Side-chain swaps in an antibody Fv against an Activator of Hsp90 ATPase homologue

The starting design was an antibody Fv modelled against the Activator of Hsp90 ATPase homologue 1/2-like C-terminal domain-containing protein from Actinomycetota. All structures and binding effects described here were computed, and none was measured.

Target sequence: MGEVPADEVVVTSVVALPVERAFSAFTDGIDRWWQRAPGRNRDAIVQFESDRLVAVSPVGSEVLATVSSWDPPRRLDLDWNGPHAKPGDSVVVEFDPEPRGTRVTIRHRRRGLAPEAVEAAVVGLWWGDLVSRLIDAHSSQSLRQEEKP

Starting design: VH: DVQLQESGPSLVKPSQTLSLTCSVTGDSIIFYSWSWIRKFPGNRLEYMGYVSVVGITYYNPSLKSRISITRDTSKNQYYLDLNSVTTEDTATYYCANRYLEYWGQGTLVTVSA VL: DIVLTQSPATLSVTPGNSVSLSCRASQSVEPHLHWYQQKSHESPRLLIKAIRRLESGIPSRFSGSGSGTDFTLSINSVETEDFGMYFCQQESNNQYTFGGGTKLEIK

Modelled complex:
């Protein structure tokens, strides 16, 4: 099943951060930019912990994803149970350095998801909004290389 | 599961560098961000800073020029260095994950001549 | 900078009675408010995450409440093992601060 790239929704954008900081913003900083819409996850703390992405709210905890591959600072793969998930969904997040920062590419994979389907559009709009929040949280005034000890 | 243990000197002289090690077992440190916290006499807790999953550090501004948090993923350890200590740095030092869910036992460090 | 003010500083209680411990934030931290217990010679232990979510293994006599800037830890029918220090903590905007603590002691 490693040869089915046509069954994915792809969202890409550039965050004004070096690749290590972009990865950290996506993982360590996820709570800062995670979508807080009515319904699921509304008042939750969202964090990566161990091999899971979890939402912790006053009413309970929810596992949004399990990490299936952890390759800082370039890539992480998730078994997806978060918003708009269906059984078997996976998400790959890739971080590619470029002159203006880091290109973040999110690939939401589902068998049989046609690119023209309404479901693909819903998934794409959700990730697009989410990634725009990551971008907005890291404006140009936040662009900075951390010095190594 | 995840377990943390601080180690290092219990007595440090003023103007020296306080150096502590946190040894982590039960999981690889690459999956977490790691922090140092201290408790002063009189029960005041102070968050000192953390090192991220990719090795980027964030420090309490009150310690900015004196603190260094580093890690060695091959040893599954991370470290605190606090430079130029004074008697006001006497405290119990704890290692913990960034979200303060797993804590070490703590180690008392006394700064005196 | 966000300041957490805990009151009272010391609370004396007879085992079996119920108590409430207050934590007030200088600005809204919801839902990033957590409660810790620290007994003598022990490390802090997380009791409640995100205002009211009881951590695994913590007795149901502990509960959290509040919103915005005002938060409460309640202990229903205090037991002798509950005496010690209680701290609130917040991490809004990647800034971690603790309250000054409340000491719960036997009356």

Numbering is sequential along each chain. H: and L: mark the binder's heavy and light chains, and unprefixed residues belong to the target.

CDR-H1 lay against Trp70 and Ser50, while CDR-H2 covered Glu20, Arg21 and Phe23 on a helix. In CDR-H3, H:Arg98 formed a salt bridge with Asp28. On the light-chain side, CDR-L1 met Asp31 and the stretch from Asp43 to Ile45, and CDR-L2 ran along Val56 to Ser61. Each step below modified the parent, meaning the best design up to that point.

Step 1, H:Ile56→His/L:Lys49→Phe, was predicted to weaken the association greatly relative to the parent. H:Ile56 had rested against Glu20 and Arg21, and the framework residue L:Lys49 against Val56. The variant could not be placed reliably on the target, so its contacts were unknown. Either ring may have fitted poorly where an open chain had been, but neither swap could be blamed alone. Both were discarded.

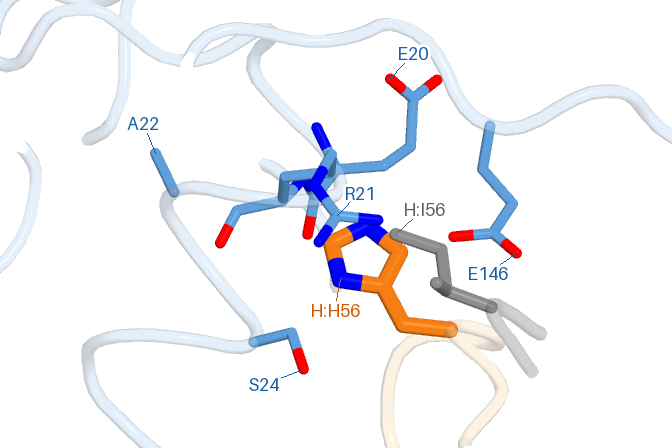
H:Ile56→His is overlaid on the parent's pose near Glu20, Arg21 and Ser24, with the old side chain gray, the new one orange and target residues blue. The close-ups each come from a single predicted structure, whose polar contacts are dashed; the text counts only contacts that most of the models share.

In step 2, the modelled complex suggested that H:Phe31→Tyr/H:Tyr99→His left binding about the same as the parent's. In CDR-H1, H:Tyr31 preserved the contact with Trp70 and also reached Ser50. In CDR-H3, H:His99 stayed against Gln47 but lacked the tyrosine's hydrogen bond to the Asp28 backbone. Both swaps retained an aromatic ring, which may explain the tolerance, although opposing effects could have cancelled. The parent was kept.

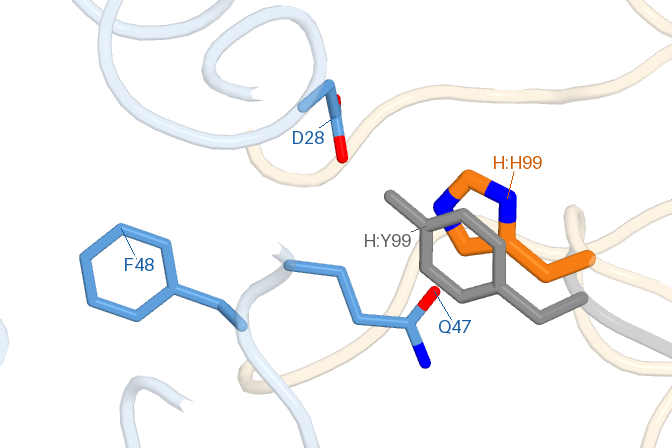
H:Tyr99→His is shown with Asp28, Gln47 and Phe48.

In step 3, the H:Thr57→Lys variant's predicted affinity was similar to the parent's. This CDR-H2 threonine had made no consistent contact, and the longer lysine only grazed Glu146 and Pro149 near the target's C terminus. Such a glancing approach probably offered little, even with opposite charges involved, and the swap was not retained.

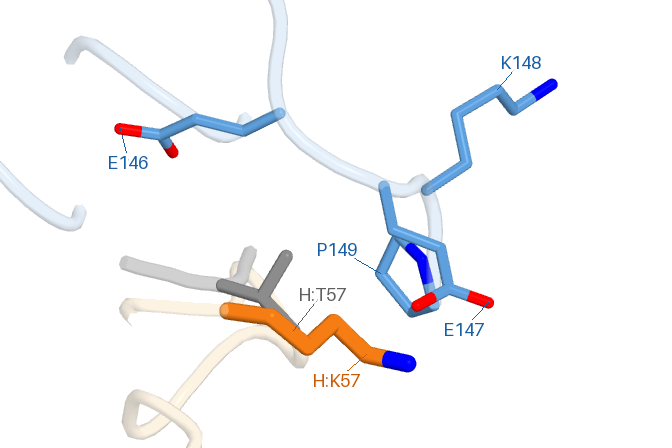
H:Thr57→Lys is shown with the target segment from Glu146 to Pro149.

Step 4, L:Pro31→Ile, strengthened the computed association relative to the parent. The CDR-L1 proline had touched Asp43 and Ala44, whereas isoleucine lay against Ala44, Ile45 and Pro58. Its larger, branched side chain plausibly covered this nonpolar patch more fully. Nearby, L:Lys49 gained a hydrogen bond to Gln47, and L:Ala50 lost contact with Val56. The variant became the parent.

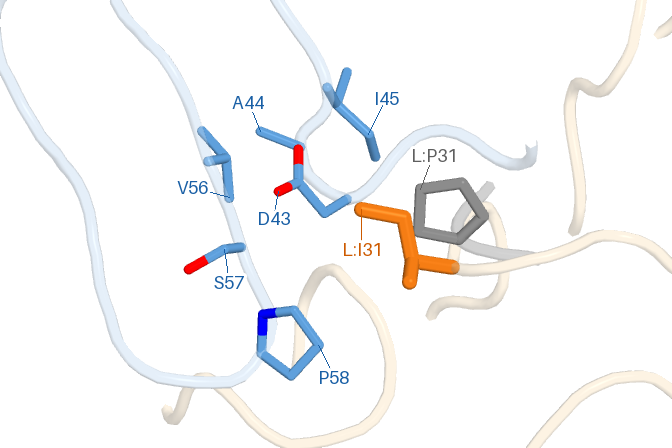
L:Pro31→Ile is shown with Asp43, Ala44, Ile45 and Pro58.

In step 5, modelling suggested that H:Ile30→Val/H:Ser52→Met did not appreciably change binding. H:Val30 kept the hydrogen bond to Trp70, as expected for a bond made through the binder's backbone. In CDR-H2, H:Ser52 had only brushed Ser24 and Asp28, and methionine settled against Asp28, while H:Val53 exchanged Phe23 for Pro72. A nonpolar side chain probably gained little beside a carboxylate. Neither swap was carried forward.

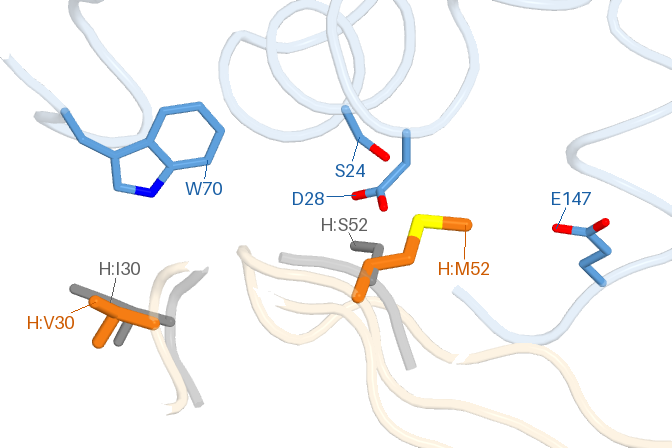
H:Ser52→Met and H:Ile30→Val are shown with Ser24, Asp28 and Trp70.

In step 6, the L:His32→Tyr variant's predicted affinity was higher than the parent's. This CDR-L1 histidine had hydrogen-bonded to Asp31 in the starting design, but in the parent it touched only Ile45. Tyrosine contacted both residues and formed a hydrogen bond to Asp31, although H:Arg98 lost its packing against Asp28. The longer reach of the phenol probably let it serve a nonpolar and an acidic neighbour together. The swap was kept.

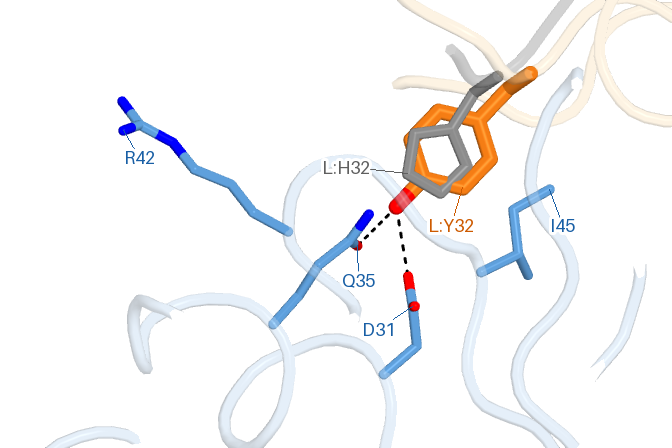
L:His32→Tyr is shown with Asp31, Gln35, Arg42 and Ile45.

Step 7, L:Tyr32→Asn, weakened the predicted association relative to the new parent. Asparagine still touched Ile45 but no longer packed against or hydrogen-bonded to Asp31. New contacts from H:Asp27 and H:Phe31 to Ser50 did not make up the difference. Together with the histidine result, this suggested that polarity was insufficient here without the length to engage Asp31. Tyrosine remained.

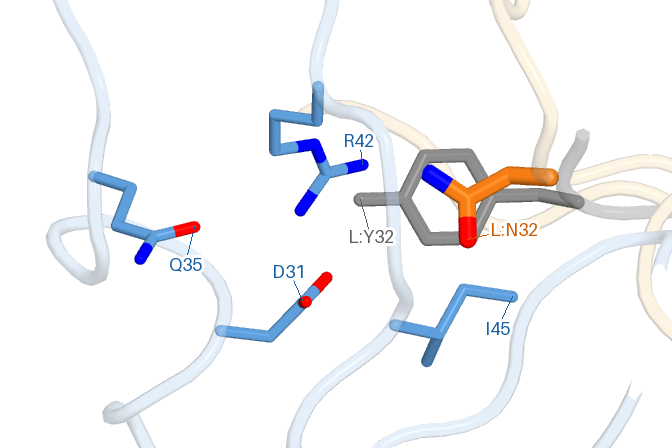
L:Tyr32→Asn is shown with Asp31, Gln35, Arg42 and Ile45.

In step 8, the modelled complex indicated that L:Arg52→Ala tightened binding versus the parent. Both residues at this CDR-L2 position contacted Pro58, so the local packing did not explain the gain. However, the adjacent L:Arg53 acquired a backbone-to-backbone hydrogen bond with Pro58, and H:Tyr58 reached Glu147. Removing a long, charged side chain may have let the loop settle more closely on the target. Alanine was carried forward.

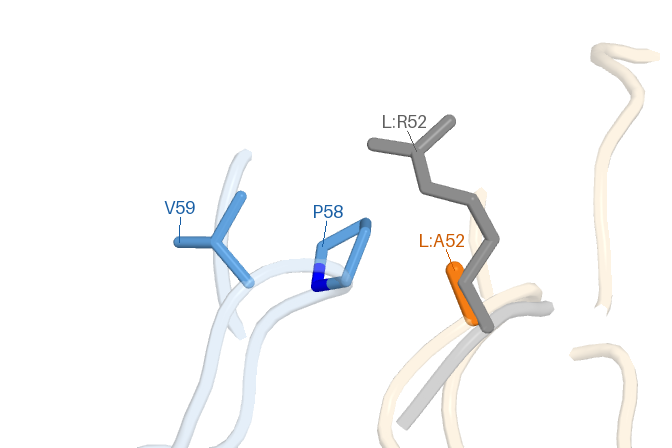
L:Arg52→Ala is shown with Pro58 and Val59.

In step 9, the computed affinity of the H:Tyr99→His variant was about the same as the parent's. By this stage the tyrosine simply lay against Gln47, without its earlier hydrogen bond, and histidine did likewise. Either ring appeared adequate for that role. The contact between H:Tyr58 and Glu147 disappeared at no evident cost, and the parent stood.

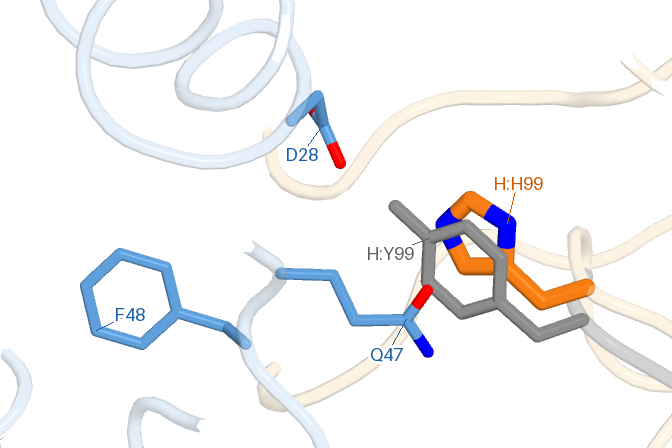
H:Tyr99→His is shown beside Asp28, Gln47 and Phe48.

Step 10, H:Phe31→Tyr alone, did not noticeably alter the predicted association. Tyrosine leaned on Trp70 as phenylalanine had, and its hydroxyl found no new partner. The ring itself therefore seemed to supply the useful contact. The parent was again retained.

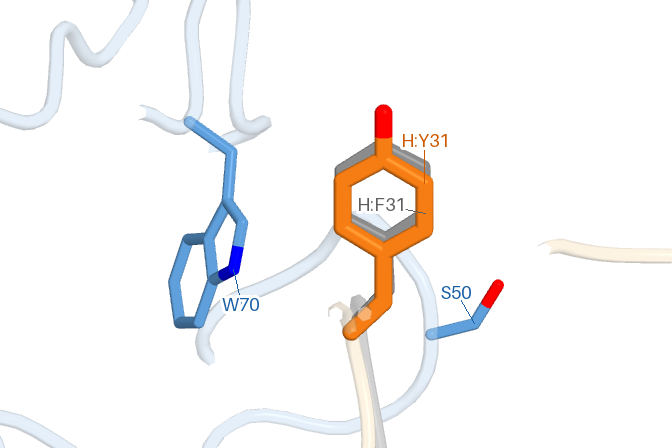
H:Phe31→Tyr is shown with Ser50 and Trp70.

In step 11, modelling suggested that H:Phe31→Tyr/H:Ser52→Asp tightened binding versus the parent. H:Tyr31 again rested on Trp70, and H:Tyr58 lost contact with Glu147. Where serine had scarcely reached the helix, H:Asp52 hydrogen-bonded to Ser24 and packed against Asp28. Because the tyrosine alone had been neutral on the same parent, the gain pointed to the aspartate, at least in this pairing. Its hydrogen bond, which neither serine nor methionine had made, may have outweighed the repulsion from the like-charged Asp28. Both swaps were kept.

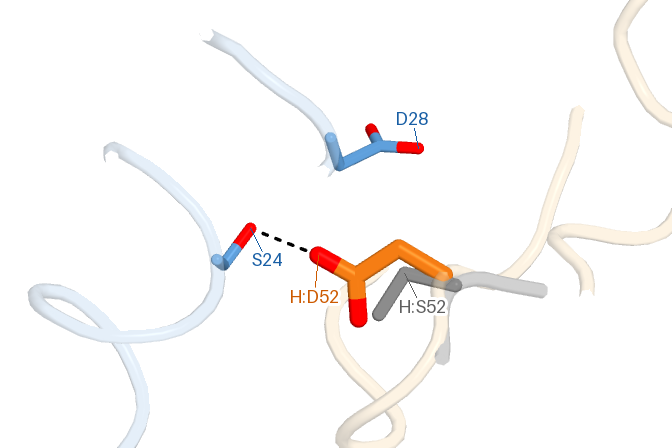
H:Ser52→Asp is shown with Ser24 and Asp28.

In step 12, the H:Tyr99→His/L:Arg53→Leu variant's predicted affinity was lower than the parent's. H:His99 maintained the contact with Gln47. In CDR-L2, L:Arg53 had lain along Val56 and Gly60 and hydrogen-bonded to Ser61 and the Pro58 backbone, whereas leucine merely touched Ser57 and Pro58. The Fv shifted, gaining CDR-H1 contacts around Ser50 and Asp51 but losing others, including the hydrogen bond from H:Tyr32 to Ser50. Histidine's earlier neutrality made leucine the likelier cause. Both swaps were dropped.

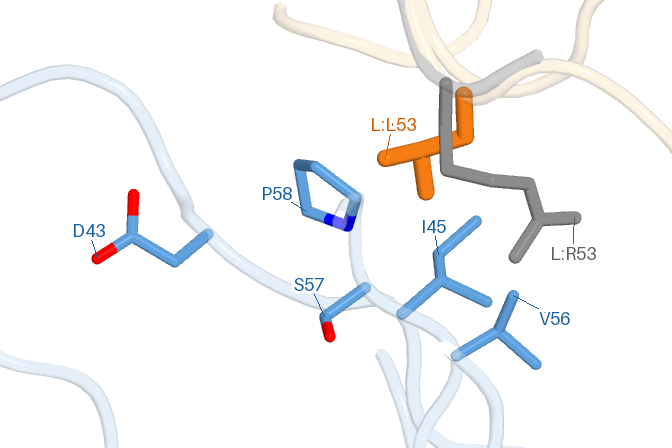
L:Arg53→Leu is shown with Val56, Ser57 and Pro58, with the parent overlaid on the variant's pose.

Step 13, L:Arg53→Leu alone, weakened the computed association relative to the parent. Leucine contacted Ile45, Val56, Ser57 and Pro58, but the hydrogen bonds to Ser61 and Pro58 were absent. The Fv again moved, drawing H:Asp52 off Asp28 and L:Ile31 off Arg42 and Asp43. Leucine was thus sufficient for the predicted loss, probably because nonpolar packing could not replace the polar bonds that positioned the loop. Arginine stayed.

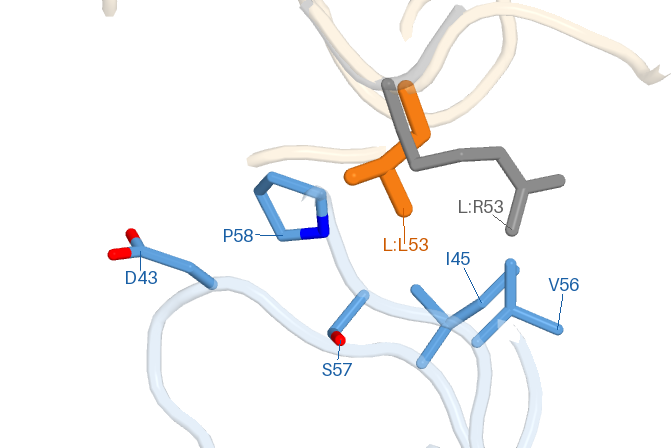
L:Arg53→Leu is shown with Ile45, Val56, Ser57 and Pro58, with the parent superimposed on the variant's pose.

In step 14, the modelled complex suggested that L:Glu91→Ser left binding essentially unchanged. The CDR-L3 glutamate had only skimmed Ile45, and serine made no persistent contact. The position appeared too peripheral for the loss of length and charge to matter, and the swap was not adopted.

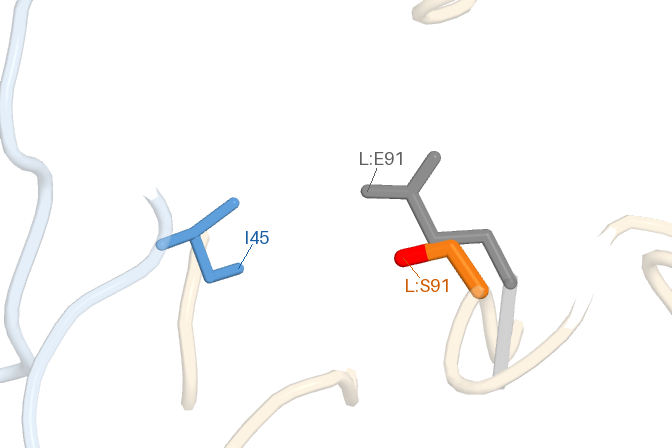
L:Glu91→Ser is shown with Ile45.

The best design overall came from step 11 and carried H:Phe31→Tyr/H:Ser52→Asp/L:Pro31→Ile/L:His32→Tyr/L:Arg52→Ala. It was predicted to bind far better than the starting design, and its interface was modelled with confidence.

Final design: VH: DVQLQESGPSLVKPSQTLSLTCSVTGDSIIYYSWSWIRKFPGNRLEYMGYVDVVGITYYNPSLKSRISITRDTSKNQYYLDLNSVTTEDTATYYCANRYLEYWGQGTLVTVSA VL: DIVLTQSPATLSVTPGNSVSLSCRASQSVEIYLHWYQQKSHESPRLLIKAIARLESGIPSRFSGSGSGTDFTLSINSVETEDFGMYFCQQESNNQYTFGGGTKLEIK

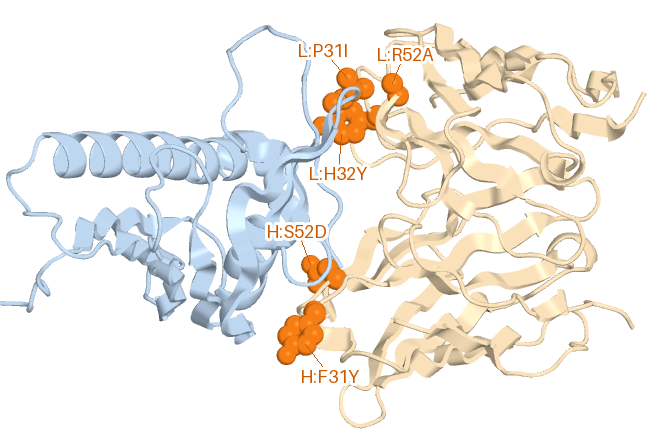
The whole final complex is shown with the target pale blue, the binder pale orange and the side chains that differ from the start as orange spheres.

On the light chain, the predictions favored a branched nonpolar residue, L:Ile31, over Ala44, Ile45 and Pro58. Beside it they preferred a long, hydrogen-bonding aromatic, L:Tyr32, which bonded to both Asp31 and Arg42 in the final model. In CDR-L2, they favored the small L:Ala52 against Pro58, followed by L:Arg53 with its hydrogen bonds to Ser61 and the Pro58 backbone.

On the heavy chain, the predictions favored a short hydrogen-bond acceptor, H:Asp52, facing Ser24. Asp28 was held by H:Arg98, H:Ser33 and H:Tyr50, and Phe23 was covered by H:Val53 and H:Val54, although none of these residues was varied. Either phenylalanine or tyrosine suited H:31 against Trp70, and either tyrosine or histidine suited H:99 against Gln47. Swaps at the marginal positions H:57 and L:91 offered no predicted benefit. The models argued against shortening L:Tyr32 to asparagine, replacing L:Arg53 with leucine and, most strongly, combining histidine at H:56 with phenylalanine at L:49.